Interviewer: The target is a PqqD family protein of the HPr-rel-A system, from Nitrosomonadaceae: MSTHSFWQSNNFQTLLIEDWGDEYTVFQPDSGKTHYLNQMSMHILSFLNQHSASVFDISSHLGEQFEQNSDKEFQQNIQKILYHLDALGLIKKVK

The starting design is an antibody Fv, numbered sequentially along each chain: VH: EVTLKESGPALVKPTQTLTLTCTFSGFSQRKPLNGVGWIRQPPGKALEWLANITSFDLKEYNPSLKNRLTISKDTSKNQVVLTMTNMDPVDTATYYCARAYINGFDVWGQGTMVTVSS VL: DIQMTQSPSSLSASVGDRVTITCLASEDINYALAWYQQKPGKAPKLLIYAASRLQSGVPSRFSGSGSGTDYTLTISSLQPEDFATYYCQQNWKYPWTFGGGTKVEIK

Folding the sequences together gives this model.
């Protein structure tokens, strides 16, 4: 049974992104808004570029990238980030 | 400073497999946004995209060459490797690697000329 | 695949001229367009990304514009160092594709 959501970046190629080391600024031309993303959020956003994934898929790949266990707490943090990115219009749910 | 440099043979015989290595510095493929791509240019002709590899090991290939291309990375060595099977004289070109960043190829290697002839 | 049609294929202009190069995509690419400059024997250099954004270190006489399928690179006052071949490239969808190039020659 697949009841968890799959996510994908929304118009990633049109974003203007500046790398400040610890943080990124992300400008959306469509909305005219600028957002600040930390390293974890930017990793998730870029991972979802032209690629759909569930929280479990994201947790598995990022666990290796950040050398962390893909445990329940890590997955919950990723889910919070996904909801935040969705609220900003940077990602969308896909089927 | 971001730099990339291509290395590999200057001469390849028809039917052989070409292996090109892109060695880069000044960025890490452990960070998001830092992909690497390969582009070639036959003498006097336009640029042709070959393949990209993302920091998450996601790979995309030019579909006209898909069965012939393999791209891989070694993050510990800051290297990306392209192999191309069954080389033919029409594959004679300058081969570039470049950082595939957000909105295009923002830094390029100097290129390496590969001639395919018997 | 998204085809990129670049025009003209070549042009001659004098120093100080305003030069315009166009790039037509076979489908909407939503500003996901880059412009490159290539001088003989050298690797391409990124000039413009996201259709209109100037890459760091690129002179302000270069500008990009357009939307949908139609995009333009403009050099407001051509300099001797600007003769080169210019390429557009879409990065909206894989496969990423280049235009055929525009050779700019000094008259």
């Amino acid at each position: 049974m697949s009841t968890h959501s799959f996510w994908q970046s929304n118009n990633f190629q049109t974003l203007l992104i500046e790398d400040w080391g610890d943080e990124y600024t992300v400008f959306q031309p469509d909305s005219g808004k600028t957002h600040y993303l930390n390293q974890m959020s930017m990793h998730i956003l870029s991972f979802l570029n032209q690629h759909s994934a569930s929280v479990f898929d994201i947790s598995s790949h990022l666990g290796e990238q950040f050398e962390q266990n893909s445990d329940k707490e890590f997955q919950q943090n990723i889910q919070k980030i996904l909801y935040h990115l969705d609220a900003l219009g940077l990602i969308k749910k896909v089927k | 400073e971001v730099t990339l440099k291509e290395s590999g043979p200057a001469l390849v015989k028809p039917t052989q497999t070409l292996t090109l290595t892109c060695t880069f510095s000044g960025f890490s493929q452990r960070k998001p946004l830092n992909g690497v791509g390969w582009i070639r240019q036959p003498p006097g002709k336009a640029l042709e995209w070959l393949a990209n590899i993302t920091s998450f090991d996601l790979k995309e290939y030019n579909p006209s060459l898909k069965n012939r291309l393999t791209i891989s990375k070694d993050t510990s060595k800051n290297q990306v490797v392209l192999t191309m099977t069954n080389m033919d004289p029409v594959d004679t070109a300058t081969y570039y690697c470049a950082r595939a960043y957000i909105n295009g190829f923002d830094v390029w290697g100097q290129g390496t000329m590969v001639t395919v002839s018997s | 695949d998204i085809q990129m049609t670049q025009s003209p294929s070549s042009l001659s202009a004098s120093v100080g001229d305003r030069v315009t190069i166009t790039c037509l995509a076979s489908e909407d690419i939503n500003y996901a367009l880059a412009w490159y400059q290539q001088k003989p024997g050298k690797a391409p250099k990124l000039l413009i990304y996201a259709a209109s954004r100037l890459q760091s270190g690129v002179p302000s006489r270069f500008s990009g514009s357009g939307s949908g399928t139609d995009y333009t690179l403009t050099i407001s006052s051509l300099q001797p160092e600007d003769f080169a071949t210019y390429y557009c490239q879409q990065n909206w969808k894989y496969p990423w594709t280049f235009g055929g190039g525009t050779k700019v020659e000094i008259k």

How does it sit?

Designer: All structures and binding outcomes here are computed, not measured. Heavy-chain K31 forms a salt bridge with target D19, while its neighbours P32 and L33 lie against target Y24 and M42. Heavy-chain F56 rests on the target's helices, and heavy-chain I102 meets target I17. The light chain covers target Q13, L16 and Q50.

Interviewer: What does heavy-chain P32→L do in the first round?

Designer: The proline nestles against target Y24, M42 and H43. Leucine is predicted to be deleterious, so the start remains the baseline, our best design so far. No reliable pose emerges; the longer, branched side chain may not fit.

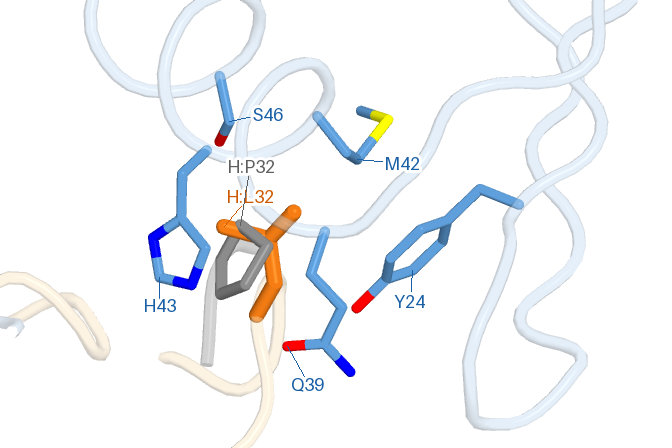
Heavy-chain P32→L near target Y24, M42 and H43, with the old side chain gray, the new one orange and target residues blue. In every panel, a dashed line is a polar contact in that particular model; some don't hold up in repeat predictions, and the text doesn't count them.

Interviewer: And light-chain W92→Y?

Designer: The tryptophan leans on target Q13, and its backbone hydrogen-bonds to target Q50. The variant is a better predicted binder and becomes the baseline. Tyrosine only grazes Q50, but light-chain W96 gains a hydrogen bond to it, so the benefit may be indirect.

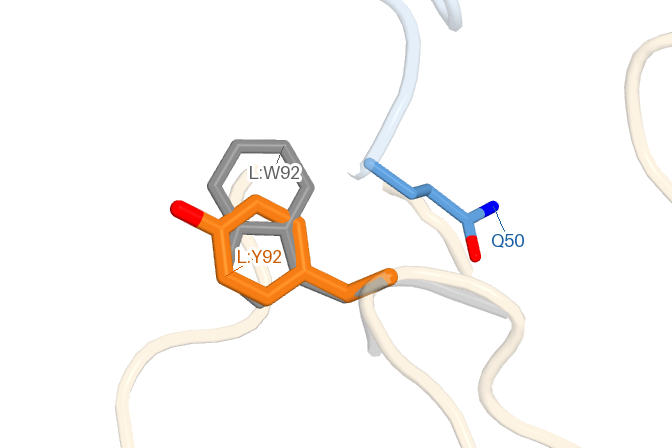
Light-chain W92→Y beside target Q50, with the old binder laid onto the new pose.

Interviewer: What about heavy-chain P32→A/S55→P?

Designer: The proline occupies the target's Y24, M42 and H43 patch, and the serine brushes H43. The pair is predicted to be beneficial and is kept. Alanine's backbone hydrogen-bonds to target Y24 and Q39, while the new proline skims target Q65. Alanine may let its loop settle closer, or proline may stiffen the neighbouring loop, but neither edit is isolated.

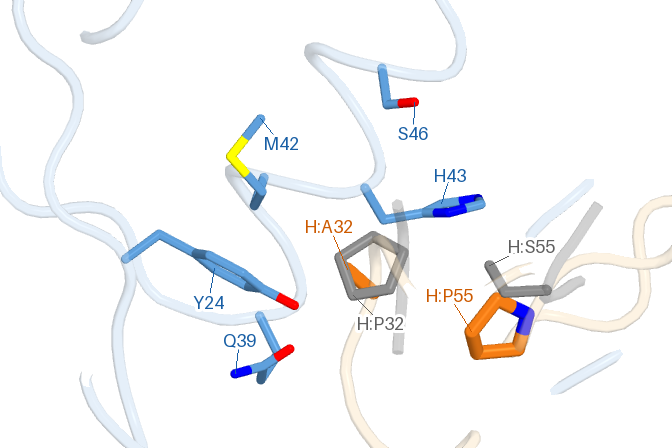
Heavy-chain P32→A/S55→P with target Y24, Q39, M42 and H43.

Interviewer: How does heavy-chain K31→R/I102→D fare?

Designer: The lysine pairs with target D19 and touches G21 and Q39; the isoleucine contacts target I17. This is a far poorer predicted binder, with no dependable pose. Placing a charge against hydrophobic I17 is a plausible cost, though the two edits cannot be separated here.

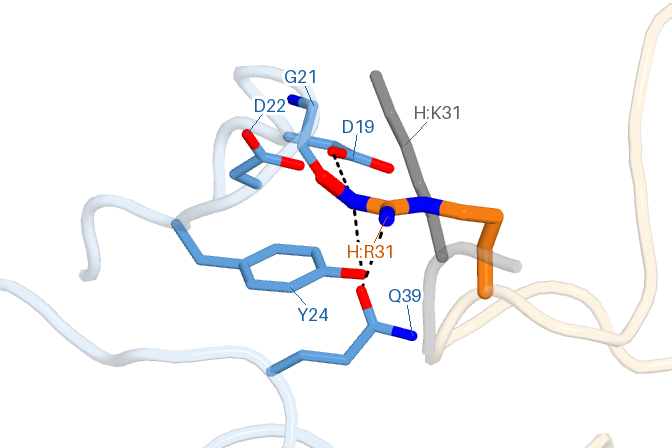
Heavy-chain K31→R with target D19, G21, Y24 and Q39.

Interviewer: What happens with light-chain A32→M?

Designer: That alanine sits against target Q13. Methionine is predicted to be strongly deleterious. The complex has no trustworthy pose, so crowding by the longer side chain is only an inference.

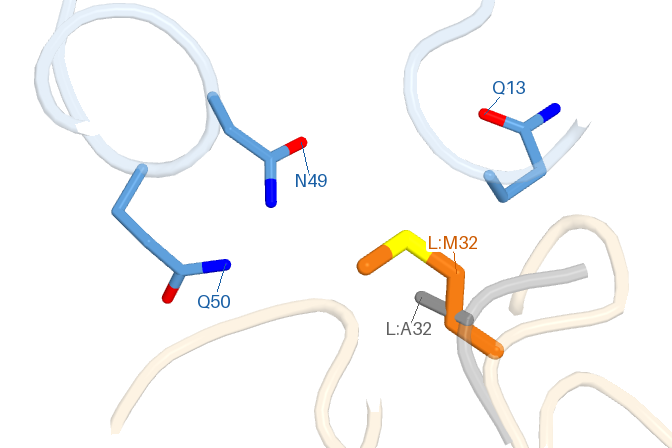
Light-chain A32→M with target Q13, N49 and Q50.

Interviewer: And heavy-chain F56→L?

Designer: In the baseline, the ring contacts target Q39, M40, H43 and L62. Leucine gives a far better predicted binder and is carried forward. It lodges among target H43, F47, H61, L62 and Q65, while the backbones of heavy-chain Q29 and R30 gain hydrogen bonds to target Q65 and H43, respectively. A smaller hydrophobic side chain probably fits these helices more closely.

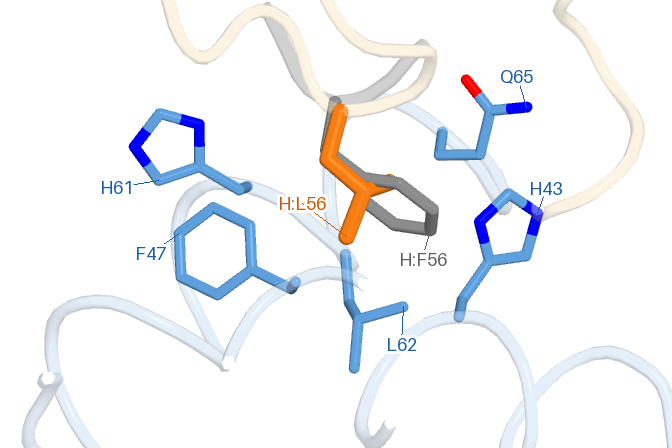
Heavy-chain F56→L among target H43, F47, H61, L62 and Q65, with the old binder laid onto the new pose.

Interviewer: The next round combines heavy-chain L58→V/light-chain N30→Y. What follows?

Designer: The leucine touches target H51. The asparagine hydrogen-bonds to target N11 and, through its backbone, Q13. Together the edits are predicted to be deleterious. Valine meets target F47, tyrosine finds no lasting partner, and light-chain R53 loses its bonds to the backbone of target T14 and L15. Those polar losses may explain the decline.

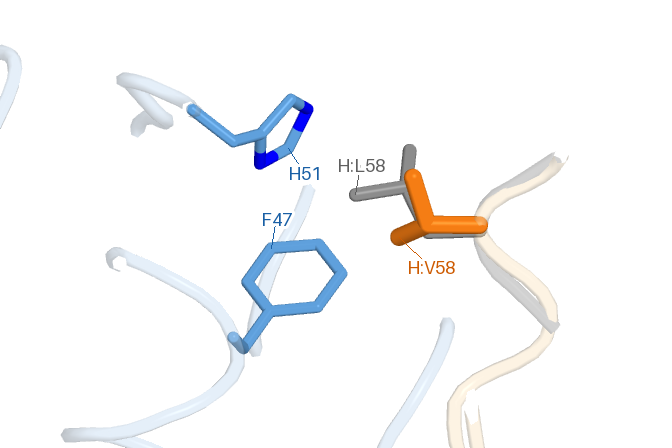
Heavy-chain L58→V with target F47 and H51.

Interviewer: What of heavy-chain L33→H/light-chain R53→E?

Designer: The leucine lies against target I17, Y24 and M42. The arginine bonds to the backbone of target T14 and L15 and rests on L16. The result is a far poorer predicted binder without a settled pose. Either edit could be responsible: histidine brings polarity to a greasy patch, and glutamate cannot donate arginine's hydrogen bonds.

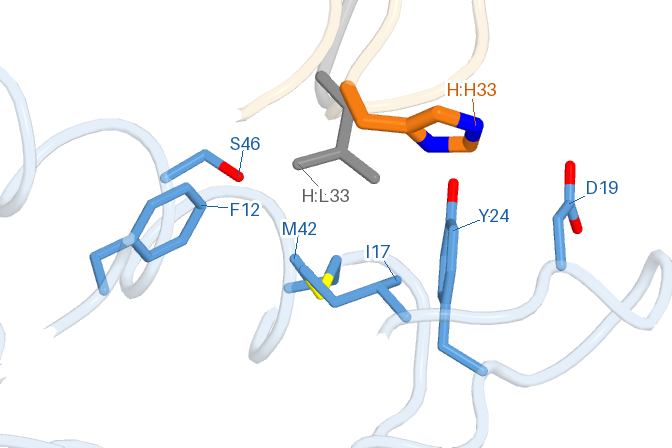
Heavy-chain L33→H with target F12, I17, Y24 and M42.

Interviewer: And heavy-chain K31→T?

Designer: The lysine makes the salt bridge to target D19 and contacts Q39. This edit is predicted to be strongly deleterious. Threonine makes only glancing contact with target Y24, Q39 and H43, apparently lacking the reach and charge that D19 favors.

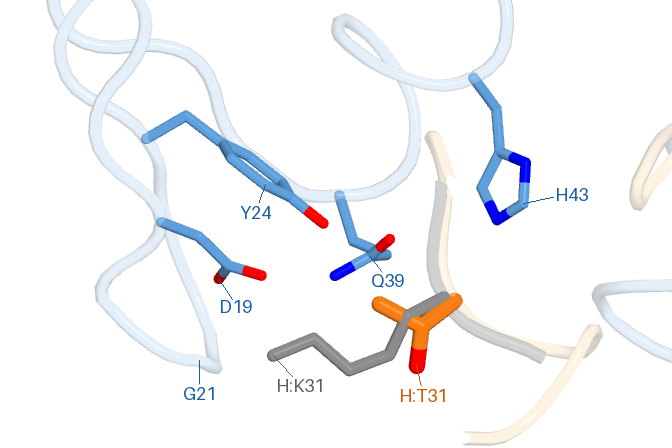
Heavy-chain K31→T with target D19, Y24, Q39 and H43.

Interviewer: How about light-chain N30→L/K93→H?

Designer: The asparagine bonds to target N11 and Q13, while the lysine just reaches target Q50. The pair makes a poorer predicted binder. Leucine rests on target T14, histidine has no stable contact, and light-chain R53 again loses its bonds to the target backbone. A hydrophobic contact seems a poor exchange for that polar network, although histidine may contribute.

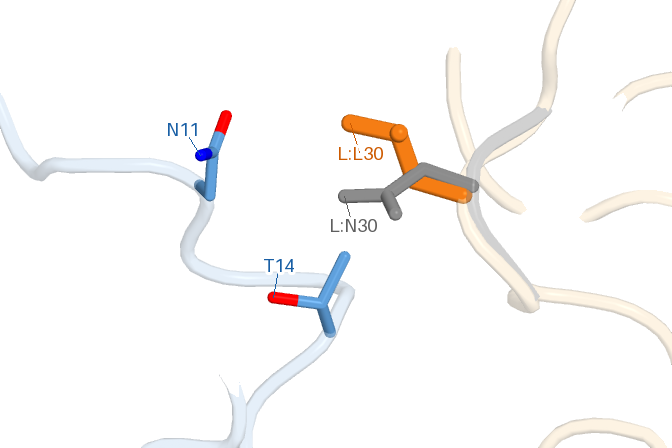
Light-chain N30→L near target N11 and T14, with the old binder laid onto the new pose.

Interviewer: What does heavy-chain A32→P/light-chain W96→Y do?

Designer: The alanine touches target M42 and H43, with a backbone bond to Q39; the tryptophan hydrogen-bonds to target Q50. The combination is predicted to be neutral, so the baseline stands. Proline lies against target Y24, M42 and H43, and tyrosine preserves the Q50 bond. Each may be an adequate substitute, or their effects may cancel.

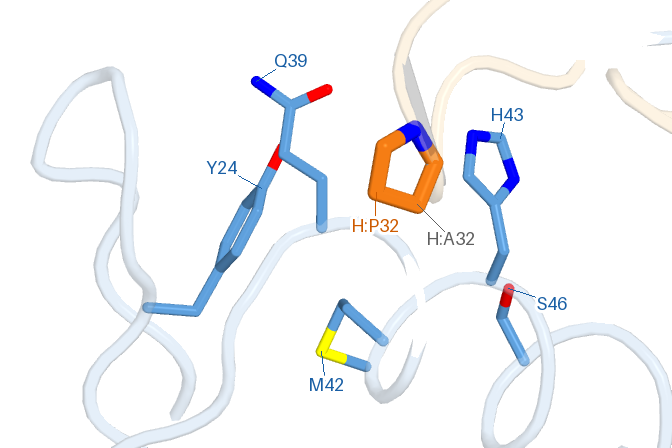
Heavy-chain A32→P with target Y24, Q39, M42 and H43.

Interviewer: And heavy-chain G35→A/light-chain N30→R?

Designer: The glycine has no persistent target contact, and the asparagine holds target N11 and Q13. Predicted binding is about unchanged, and neither edit is kept. Alanine also makes no lasting contact, while arginine retains a bond to N11, which may be why it is tolerated.

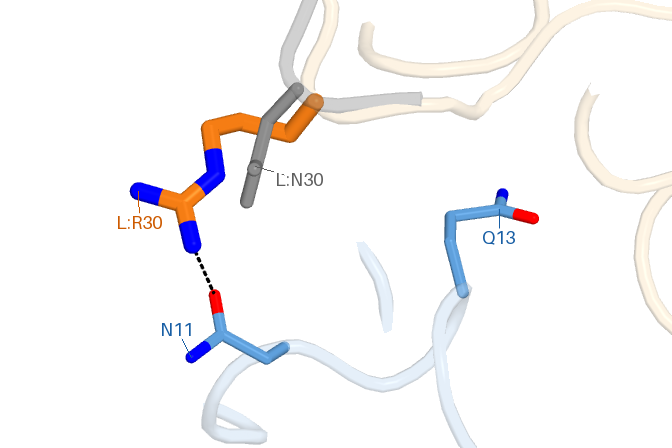
Light-chain N30→R with target N11 and Q13.

Interviewer: What comes of heavy-chain N103→D/light-chain Y92→R?

Designer: The asparagine lies against target Q13, and the tyrosine lightly touches target Q13 and Q50. These edits are predicted to be deleterious. Aspartate merely skims target Q13 and L15, as arginine does target N11, Q13 and Q50. Both add charge without a salt bridge to the target, which may be the cost.

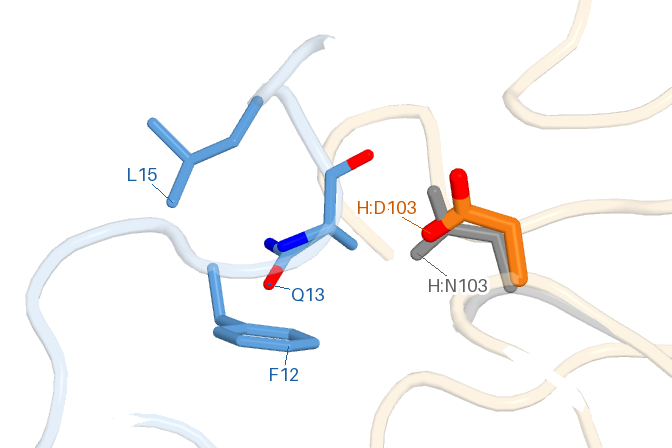
Heavy-chain N103→D with target F12, Q13 and L15.

Interviewer: How does heavy-chain K31→R/A32→P fare?

Designer: The lysine pairs with target D19, the alanine touches target M42 and H43, and both contact Q39. This is a better predicted binder and the new baseline. Arginine keeps the salt bridge and adds hydrogen bonds to target Y24 and the G21 backbone, while proline fits against target Y24, Q39, M42 and H43. Arginine's multiple donors plausibly help, but the gain belongs to the pair. It also casts suspicion on heavy-chain I102→D in the earlier round with this arginine.

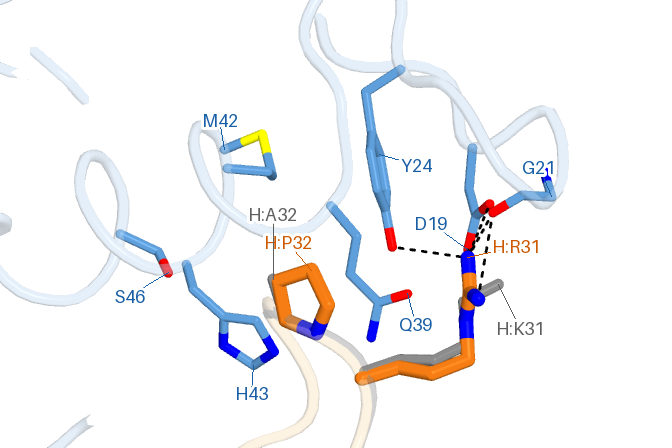
Heavy-chain K31→R/A32→P with target D19, G21, Y24, Q39, M42 and H43.

Interviewer: What about heavy-chain P32→T?

Designer: The proline contacts target Y24, Q39, M42 and H43. Threonine yields a far poorer predicted binder, with no reliable pose. Since leucine also fares poorly here, the site may accept compact alanine or proline but not a branched side chain.

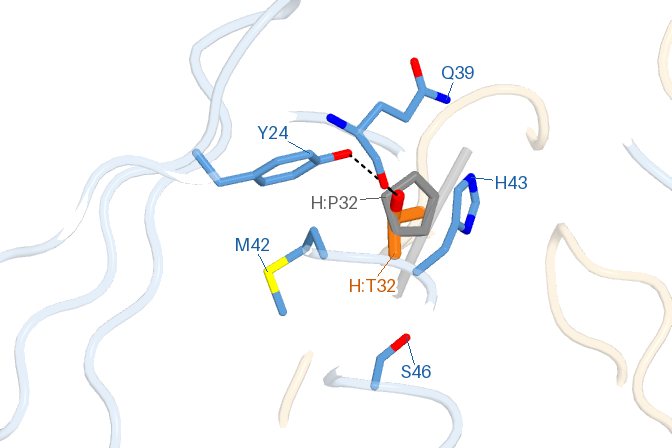
Heavy-chain P32→T with target Y24, Q39, M42 and H43.

Interviewer: And light-chain A32→Q?

Designer: The alanine still rests on target Q13. Glutamine is predicted to be deleterious. It keeps that contact, and light-chain N91 gains a backbone bond to Q13 as light-chain N30 loses one. The contacts do not clearly explain the result, though methionine's outcome also suggests limited room.

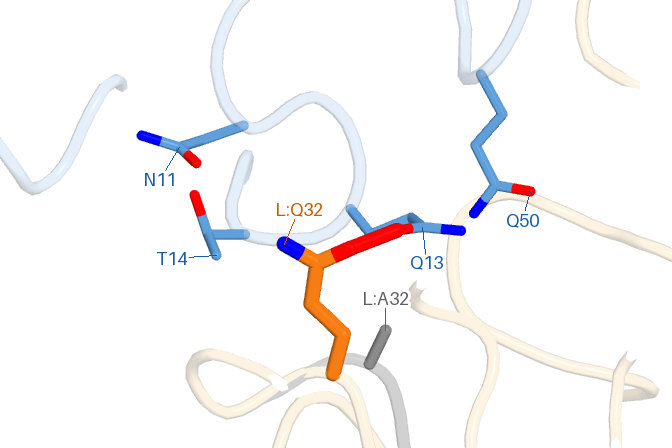
Light-chain A32→Q with target N11, Q13, T14 and Q50.

Interviewer: Which design is best overall?

Designer: The one carrying heavy-chain K31→R/S55→P/F56→L and light-chain W92→Y, with heavy-chain P32 as at the start. It is a far better predicted binder than the starting design, and its interface is modelled with confidence: VH: EVTLKESGPALVKPTQTLTLTCTFSGFSQRRPLNGVGWIRQPPGKALEWLANITPLDLKEYNPSLKNRLTISKDTSKNQVVLTMTNMDPVDTATYYCARAYINGFDVWGQGTMVTVSS VL: DIQMTQSPSSLSASVGDRVTITCLASEDINYALAWYQQKPGKAPKLLIYAASRLQSGVPSRFSGSGSGTDYTLTISSLQPEDFATYYCQQNYKYPWTFGGGTKVEIK

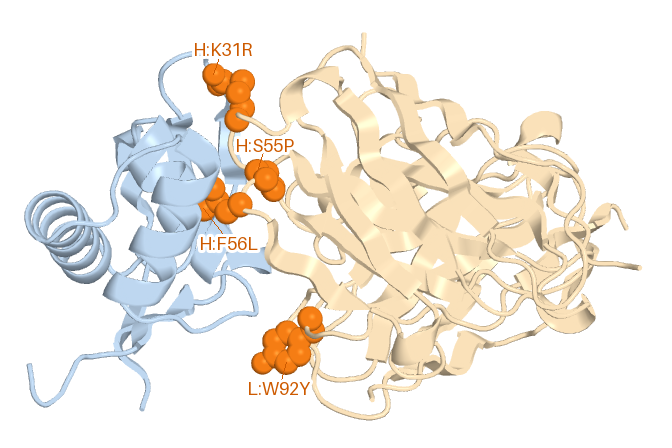
The whole final complex, with the target pale blue, the binder pale orange and side chains that differ from the start as orange spheres.

Interviewer: So what does this target want from a binder?

Designer: On the heavy chain, the predictions favor a long, positive side chain at 31 for target D19, and compact proline or alanine at 32 against target M42 and H43, with arginine and proline the best pairing tried. They favor leucine over phenylalanine at heavy-chain 56, among target H43, F47, L62 and Q65. Heavy-chain L33 and I102 cover target I17 and are probably best left hydrophobic, though that evidence comes from paired edits.

On the light chain, they favor small alanine at 32, tyrosine over tryptophan at 92, and hydrogen-bonding side chains: asparagine or arginine at 30 for target N11, arginine at 53 for the target's T14 and L15 backbone, and tryptophan or tyrosine at 96 for target Q50. They argue against losing the salt bridge to target D19, branching at heavy-chain 32, bulk at light-chain 32 and, more tentatively, new charges that have no partner.